The binder, an antibody Fv, covers a surface of a bacterial Trm112 family protein formed by a short helix near the N-terminus and two loop segments. Aliphatic side chains fill much of this surface, with several acidic residues and a lysine among them.

Target sequence: MISKDLLDILCCPETKADLVLEGDSLISTDKATRRKYRIENDIPIMLIEESLQLTEDEWKQIMLKHGKPTE

Starting design: VH: QVQLVQSGAEVKKPGSSVKVSCKASGGTFSNYAISWVRQAPGQGLEWMGGIYVLYGKTNYAQKFQGRVTITADESSAYMELSSLRSEDTAVYYCATGEFYAIIGLFDYWGQGTLVTVSS VL: DIQMTQSPSTLSASVGDRVTITCRASQNVKKFLAWYQQKPGKAPNLLIYKASTLQTGVPSRFSGSGSGTEFTLTISSLQPDDLATYYCQQFFLPVTFGQGTKVEVK

In silico complex, binder last:
């Protein structure tokens, strides 16, 4: 499990946006880029070229789940 | 807890290259992001670049792009600086931190390696 | 690149004085700022990260504040052991440091 201390000092490397922890991934709160960064062996893979881009619908569902703005 | 031990001081001629090693002990080395930071005599700190060891992914400061190469093996990181000039005279540090995913936060530092470039 | 500017470049203060060092970023770095102490002949030592979080083992007289582009390191009561150069550093890539503030103890 990634620590709260680590999560508190991470941000999206593309946009500096805040991240939310969803399952085995960190999801950017930036609507335009909607980056998903996987976590392997408790190590977040904070590389844009290794990330996925969520659809707006997938992203919005995650934002709502975490009480984050969807606009 | 990680400890970083660097190779010894070097004296180099202009135009040559230097390769400084940084051996890590403690922790799981593949999890670290290792950075190189230099400090010219009487000057401030200057980040040169770093490596995310697990994937071998490097990031370099624009100033050093094309002259610096950062690599790693099972327990050590290496910084090679080419086309040396007198202004490259500095102490070179390797550094890392307990927050593995962050290449730029340094709570563990090597002892420093003085590289002197003179004719 | 994000430029970090510290002030003052040098300060001199008496034991017991409150010392304040400021750091300004050319762009918003949120709270992703660290402070280091470097004594002569030694590697830097991390004091504060995330703008205000004290590293383990750092005396409580050290504190940090700020967010965005303006940051402050405060030593509430200067001690002789605090003779050092202090650097701020933002930790987005590429990493950049302030030029340093040399603190002299009278």
């Amino acid at each position: 499990m990634i620590s709260k201390d680590l999560l508190d000092i991470l941000c999206c490397p593309e946009t500096k946006a805040d991240l939310v922890l969803e399952g085995d991934s960190l999801i950017s709160t930036d609507k335009a880029t909607r980056r998903k960064y996987r976590i392997e062996n408790d190590i977040p893979i904070m590389l844009i070229e290794e990330s996925l881009q969520l659809t707006e619908d997938e992203w919005k569902q995650i934002m709502l789940k975490h009480g984050k703005p969807t606009e | 807890q990680v400890q970083l031990v660097q190779s010894g001081a070097e004296v180099k001629k202009p135009g040559s290259s230097v390769k400084v090693s940084c051996k890590a002990s403690g922790g799981t080395f593949s999890n670290y992001a290792i950075s190189w930071v230099r400090q010219a005599p009487g000057q401030g700190l200057e980040w040169m670049g770093g490596i995310y060891v697990l994937y071998g992914k490097t990031n370099y400061a624009q100033k050093f792009q094309g002259r610096v190469t950062i690599t790693a093996d099972e327990s050590s990181a290496y910084m090679e600086l080419s086309s040396l000039r007198s202004e490259d005279t500095a102490v070179y540090y390797c550094a890392t931190g307990e927050f593995y995913a962050i290449i730029g936060l340094f709570d563990y530092w090597g002892q420093g390696t003085l590289v002197t470039v003179s004719s | 690149d994000i430029q970090m500017t510290q002030s003052p470049s040098t300060l001199s203060a008496s034991v017991g004085d409150r010392v304040t060092i400021t750091c300004r970023a050319s762009q918003n770095v949120k709270k992703f700022l660290a402070w280091y102490q470097q004594k002569p002949g030694k590697a830097p030592n991390l004091l504060i990260y995330k703008a205000s979080t004290l590293q383990t083992g750092v005396p409580s007289r050290f504190s940090g504040s700020g967010s965005g582009t303006e940051f402050t390191l405060t030593i509430s009561s200067l001690q002789p052991d605090d003779l050092a150069t202090y650097y701020c550093q933002q930790f987005f890539l590429p990493v950049t440091f302030g030029q340093g503030t040399k603190v002299e103890v009278k």

All structures and changes in binding described here are computed, and none has been checked by experiment. Numbering is sequential along each chain; H: and L: mark the binder's heavy and light chains, and target residues carry no prefix. Each mutant is built from, and compared with, the best design so far.

The first mutant is H:Phe99Tyr + L:Phe92Lys. In CDR-H3, H:Phe99 lies against Asp5, Leu6 and Ile9 of the helix, while L:Phe92 in CDR-L3 meets Cys11 and Lys16. The mutant is less likely to bind, by the model, than the starting design. It cannot be placed reliably, but added polarity may suit one or both packing sites poorly.

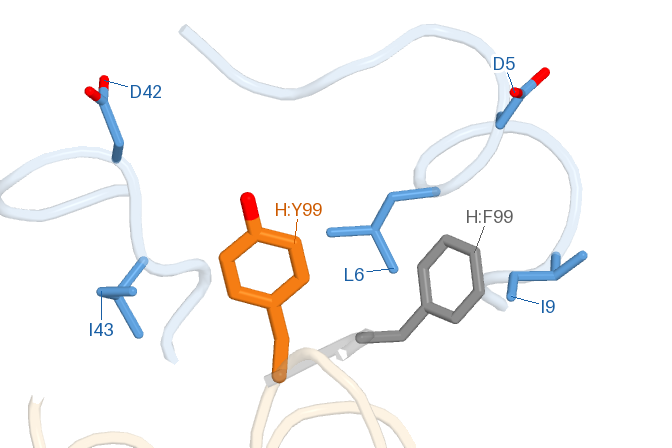
H:Phe99Tyr near Asp5, Leu6 and Ile9, with the old side chain gray, the new one orange and target residues blue. Each close-up shows one of several predicted models, with close polar atoms joined by dashes; the discussion ignores those that don't recur across predictions.

H:Tyr52Thr + H:Phe99Trp changes the same helix contact along with a CDR-H2 tyrosine that rests on Leu47. This mutant is predicted to bind more weakly. Its position on the target is uncertain; threonine may fall short of Leu47, or the indole may crowd the helix.

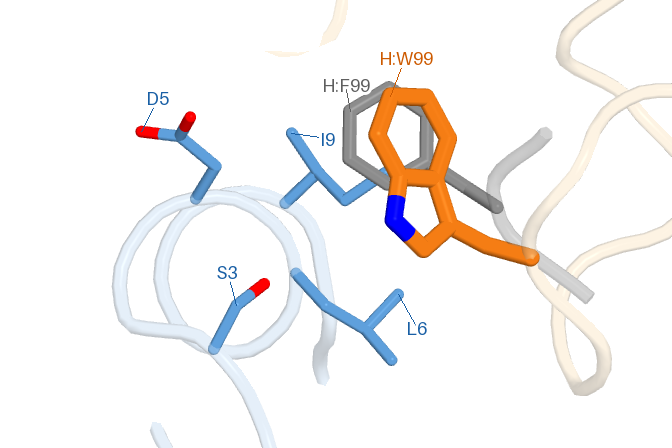
H:Phe99Trp beside Asp5, Leu6 and Ile9.

H:Leu54Phe + L:Leu93Asp replaces leucines in CDR-H2 and CDR-L3 that make no consistent target contact. The mutant is predicted to bind more tightly, and both edits are kept. H:Phe54 lies on Ile43 and Ile45, L:Asp93 forms a salt bridge with Lys16, and further contacts appear along the helix. Either edit could help by engaging a previously idle position.

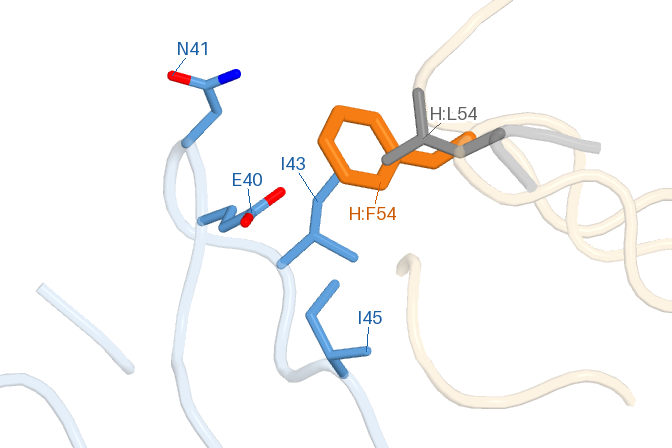
H:Leu54Phe beside Ile43 and Ile45.

L:Phe32Tyr + L:Tyr49Phe adds a hydroxyl to the CDR-L1 ring covering Ile9, Leu10 and Cys11, and removes one from a framework residue hydrogen-bonded to Asp5. A weaker binder is expected. L:Tyr32 loses Leu10, L:Phe49 only grazes Ile9, and the salt bridges to Asp5 and Lys16 disappear. These losses may outweigh new heavy-chain hydrogen bonds to the target backbone.

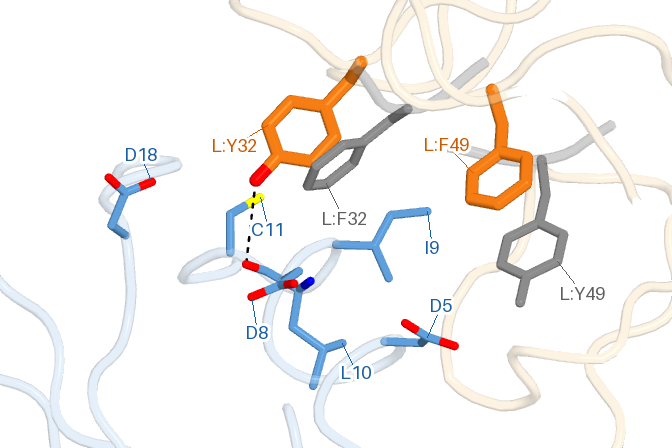
L:Phe32Tyr + L:Tyr49Phe with Asp5, Ile9, Leu10 and Cys11.

L:Tyr49Trp + L:Asp93Ala alters the hydrogen-bond partner of Asp5 and the salt-bridge partner of Lys16. By the model, this mutant is far less likely to bind. No dependable arrangement emerges, though alanine cannot pair with lysine and tryptophan may be too bulky near the helix.

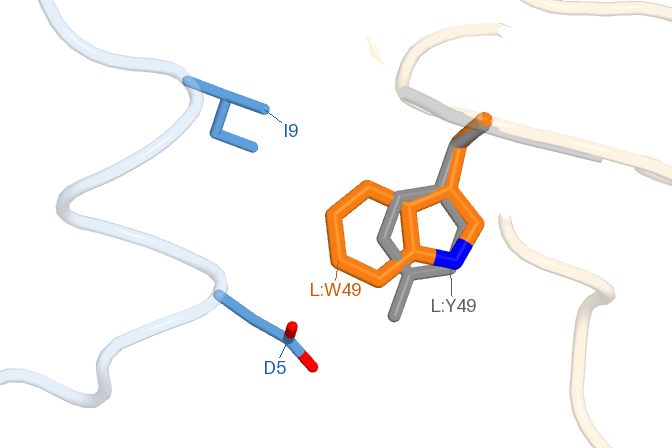
L:Tyr49Trp, overlaid on the earlier design's pose, near Asp5 and Ile9.

In H:Asn31Arg + L:Lys50Arg, the original CDR-H1 asparagine touches Ile43, and the CDR-L2 lysine touches Ile9 while pairing with Asp5 and Asp8. The mutant is expected to be a stronger binder and becomes the best design so far. H:Arg31 keeps Ile43 and adds a hydrogen bond to the Asn41 backbone, while L:Arg50 lies along Asp8 and Ile9, pairing only with Asp8. Arginine's reach and broad end group may help at either site.

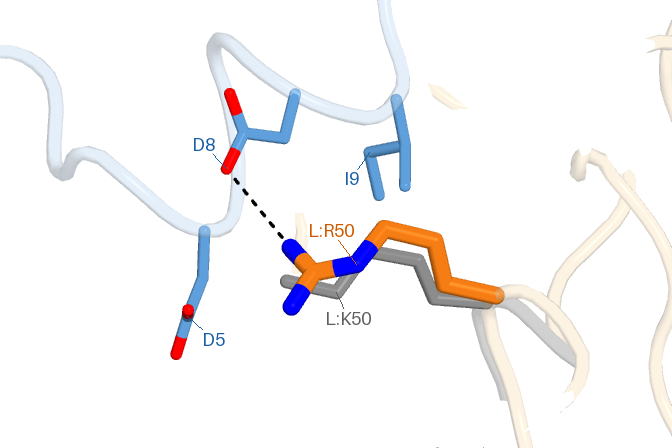
L:Lys50Arg with Asp5, Asp8 and Ile9.

H:Tyr55Lys + H:Tyr100Glu puts charges in place of a CDR-H2 ring on Ile45 and Leu47 and a CDR-H3 ring that skims Leu6 and Asp42. Predicted binding is weaker. H:Glu100 reaches Ile43, and H:Lys55 keeps the aliphatic contacts and pairs with Glu40, but sits near Arg38. Repulsion there, or charge against nonpolar surface, may cost more than the pairing returns.

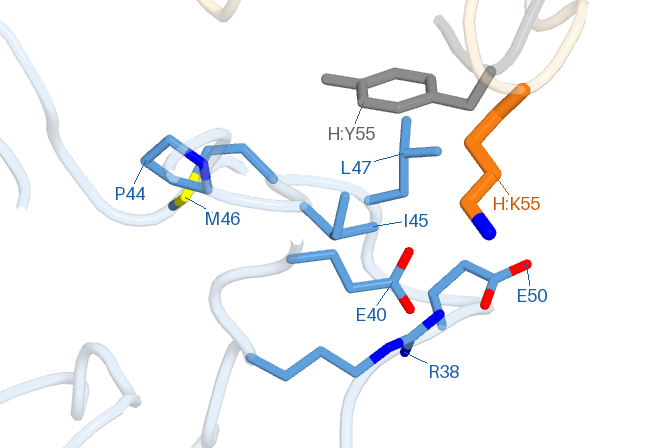
H:Tyr55Lys among Arg38, Glu40, Ile45 and Leu47.

L:Arg50His + L:Phe92Trp changes the arginine on Asp8 and Ile9 and the ring on Cys11 and Lys16. The mutant is predicted to bind far more weakly. L:His50 loses Asp8, L:Trp92 loses Cys11, and L:Lys30 releases the Lys16 backbone and Asp18. A shorter, mostly neutral histidine or a larger ring plausibly unseats the light chain.

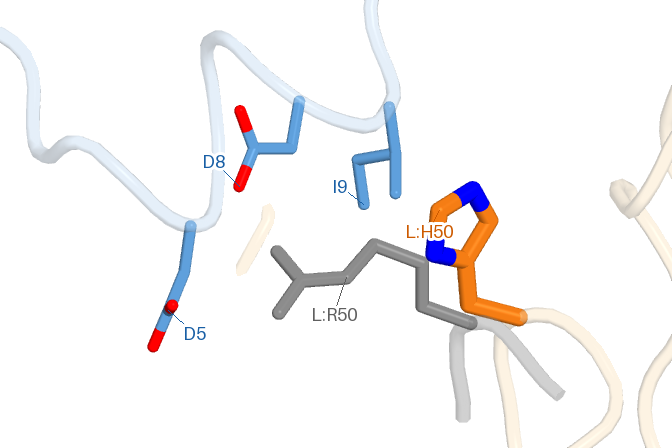
L:Arg50His with Asp5, Asp8 and Ile9.

H:Phe54Leu + H:Tyr100His restores leucine where phenylalanine covers Ile43 and Ile45, and again replaces the tyrosine loosely adjoining Leu6 and Asp42. This is expected to be a weaker binder. H:Leu54 only brushes Ile45 and H:His100 finds no lasting partner, so lost packing on the isoleucines is a likely cause.

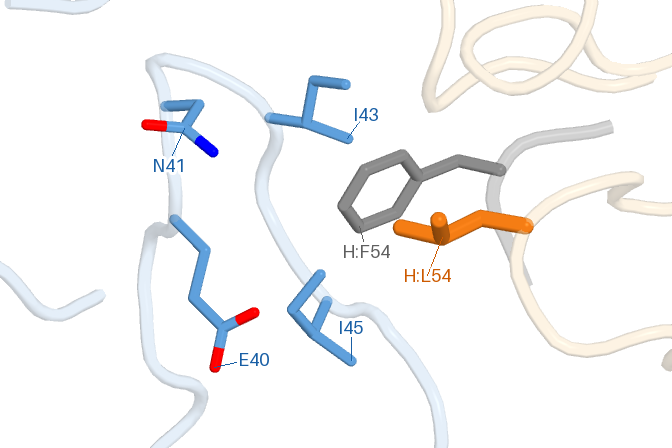
H:Phe54Leu beside Ile43 and Ile45.

H:Tyr55Trp + H:Leu105Gln enlarges the ring on Ile45 and Leu47 and makes polar a CDR-H3 residue at the fringe of Ile9. The model finds binding much less likely. It settles on no trustworthy placement, leaving it unclear whether bulk or polarity is responsible.

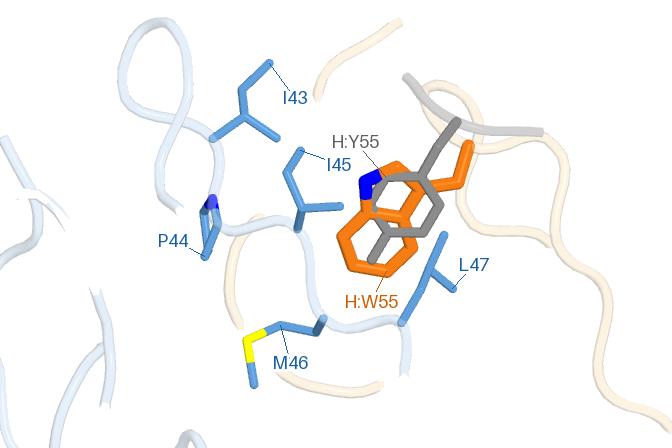
H:Tyr55Trp near Ile45, Met46 and Leu47.

H:Arg31Ser + L:Asp93Phe replaces the arginine that meets Asn41 and Ile43 and the aspartate paired with Lys16. A much weaker binder is expected. H:Ser31 hardly reaches Ile43, L:Phe93 has no stable contact, and packing on Leu6, Ile9 and Leu10 thins elsewhere. Losing polar contacts on both target loops may loosen the whole interface.

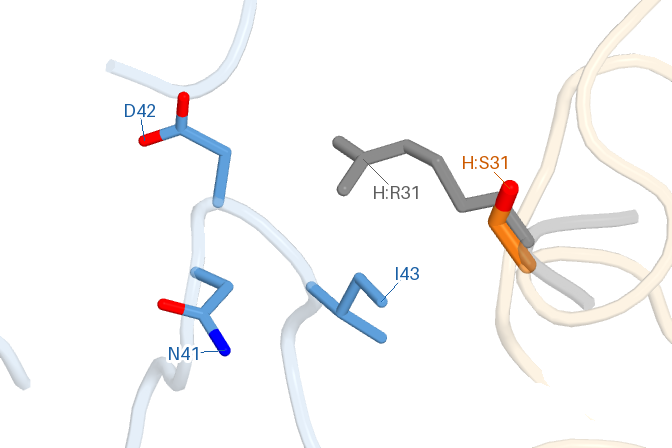
H:Arg31Ser beside Asn41, Asp42 and Ile43.

H:Ala101Ile + L:Asp93Tyr enlarges a CDR-H3 alanine on Pro44 and again replaces the partner of Lys16. Predicted binding is about the same, and neither edit is kept. H:Ile101 adds Leu10, L:Tyr93 rests on Lys16 without a salt bridge, and H:Tyr55 gains hydrogen bonds to the target backbone. These gains may offset the missing charge pair.

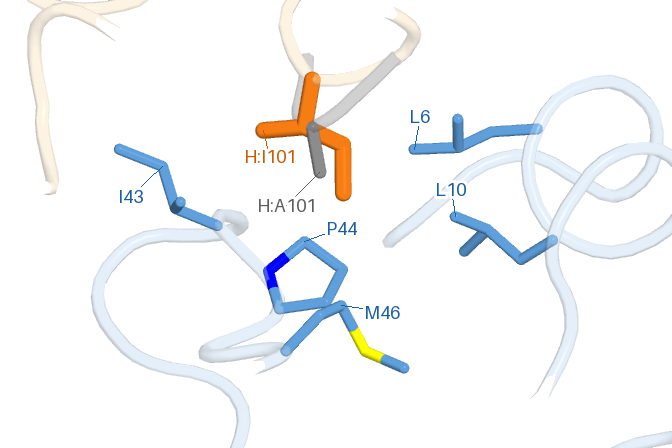
H:Ala101Ile near Leu10 and Pro44.

H:Tyr55His + H:Tyr100Asp returns to the ring on Ile45 and Leu47 and the one skimming Leu6 and Asp42. The mutant is predicted to bind more weakly. H:His55 retains only Leu47, H:Asp100 makes no regular contact, and L:Phe32 slips off Leu10. The smaller, more polar imidazole probably covers the aliphatic loop less well.

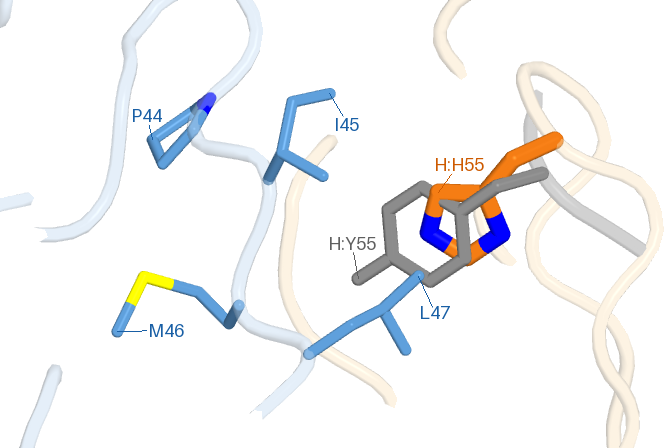
H:Tyr55His near Ile45 and Leu47.

H:Tyr100Val + H:Ile102Val shrinks two CDR-H3 residues, the tyrosine bordering Leu6 and Asp42 and an isoleucine on Leu6, Ile9 and Leu10. Tighter binding is predicted, and both edits are carried forward. H:Val100 sits against Ile43, H:Val102 keeps only Ile9, and H:Tyr55 hydrogen-bonds to the backbone of Pro44 and Met46. Compact nonpolar side chains may let the heavy chain settle better; the hydrogen bonds alone are an insufficient explanation, since they also appear in earlier mutants that bring no gain.

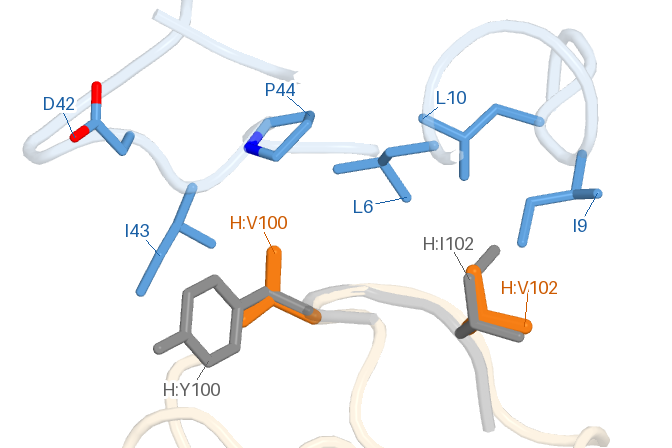
H:Tyr100Val + H:Ile102Val with Leu6, Ile9, Leu10 and Ile43.

H:Phe99Asn + H:Ile103Leu changes the ring on Asp5, Leu6 and Ile9, plus a CDR-H3 residue with no persistent contact. The mutant is expected to be a weaker binder. H:Asn99 merely grazes Leu6 and Ile9, H:Leu103 remains unengaged, and H:Phe54 loses Ile45. Reduced nonpolar cover of the helix seems the likeliest reason.

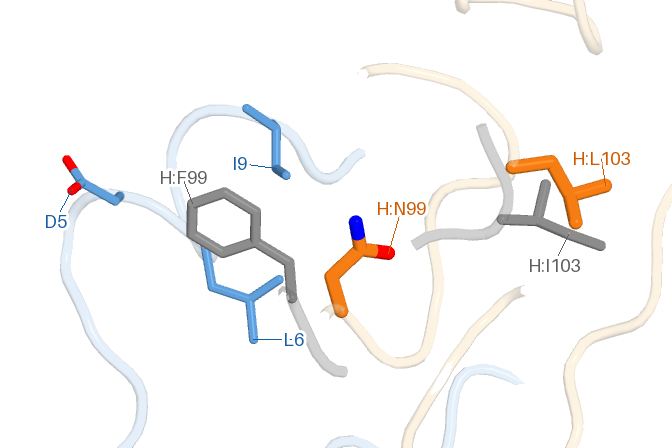
H:Phe99Asn + H:Ile103Leu with Asp5, Leu6 and Ile9.

H:Phe54Leu + H:Ala101Leu replaces the ring on Ile43 and Ile45 and the methyl group on Pro44. Binding is predicted to weaken. Both leucines contact only Ile43, and H:Arg31 loses its bond to Asn41. Leucine again appears unable to span both isoleucines from H:54, although the added bulk at H:101 may contribute.

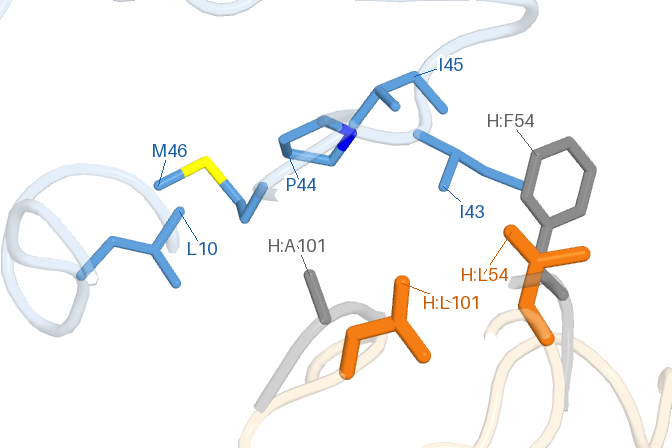
H:Phe54Leu + H:Ala101Leu with Ile43, Pro44 and Ile45.

H:Arg31Asn + L:Arg50Lys reverts both arginines, the first on Asn41 and Ile43, the second on Asp8 and Ile9 and now hydrogen-bonded to the Asp8 backbone. The mutant is predicted to bind more weakly. H:Asn31 scarcely meets Ile43, while L:Lys50 regains salt bridges with Asp5 and Asp8. Together, the arginines' packing and backbone bonds seem worth more than those charge pairs.

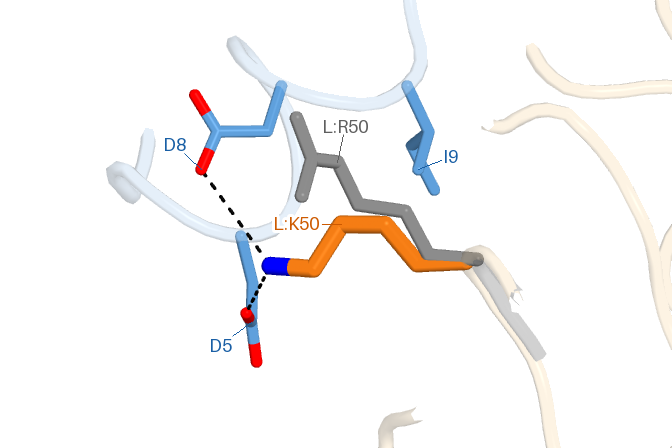
L:Arg50Lys with Asp5, Asp8 and Ile9.

The best design overall carries H:Asn31Arg + H:Leu54Phe + H:Tyr100Val + H:Ile102Val + L:Lys50Arg + L:Leu93Asp. It is predicted to bind far more tightly than the starting design, with a confidently modelled interface.

Final design: VH: QVQLVQSGAEVKKPGSSVKVSCKASGGTFSRYAISWVRQAPGQGLEWMGGIYVFYGKTNYAQKFQGRVTITADESSAYMELSSLRSEDTAVYYCATGEFVAVIGLFDYWGQGTLVTVSS VL: DIQMTQSPSTLSASVGDRVTITCRASQNVKKFLAWYQQKPGKAPNLLIYRASTLQTGVPSRFSGSGSGTEFTLTISSLQPDDLATYYCQQFFDPVTFGQGTKVEVK

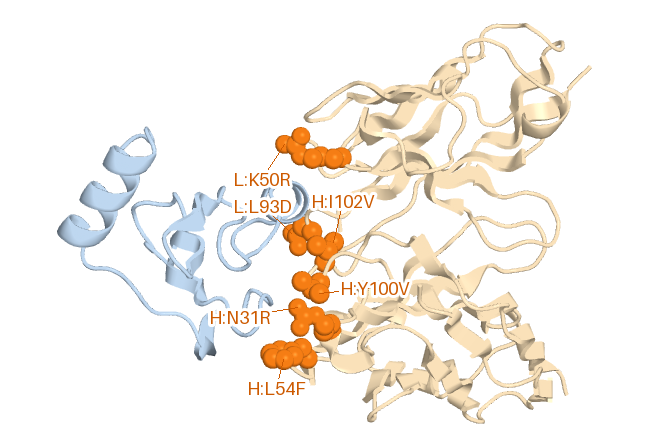
The final complex, with the target pale blue, the binder pale orange and side chains that differ from the start as orange spheres.

Against this target, the predictions favor nonpolar cover of two patches, though paired edits leave each residue's share an inference. On the helix and the loop after it, H:Phe99, L:Phe32, L:Phe91 and H:Val102 surround Ile9, and L:Phe92 covers Cys11. From Ile43 to Leu47, the preferred partners are aromatic H:Phe54 and H:Tyr55, supported by compact H:Val100 and H:Ala101. Around these patches, the model favors arginines at H:31 and L:50 that reach the target backbone, L:Lys30 facing Asp18, and L:Asp93 facing Lys16, where tyrosine is tolerated alongside H:Ile101.

The predictions disfavor mutants that put tryptophan in place of contacting rings, exchange those rings for more polar side chains, return H:54 to leucine or shorten the arginines. An extra salt bridge does not by itself secure tighter predicted binding, so new charges are best added where they leave the nonpolar packing intact.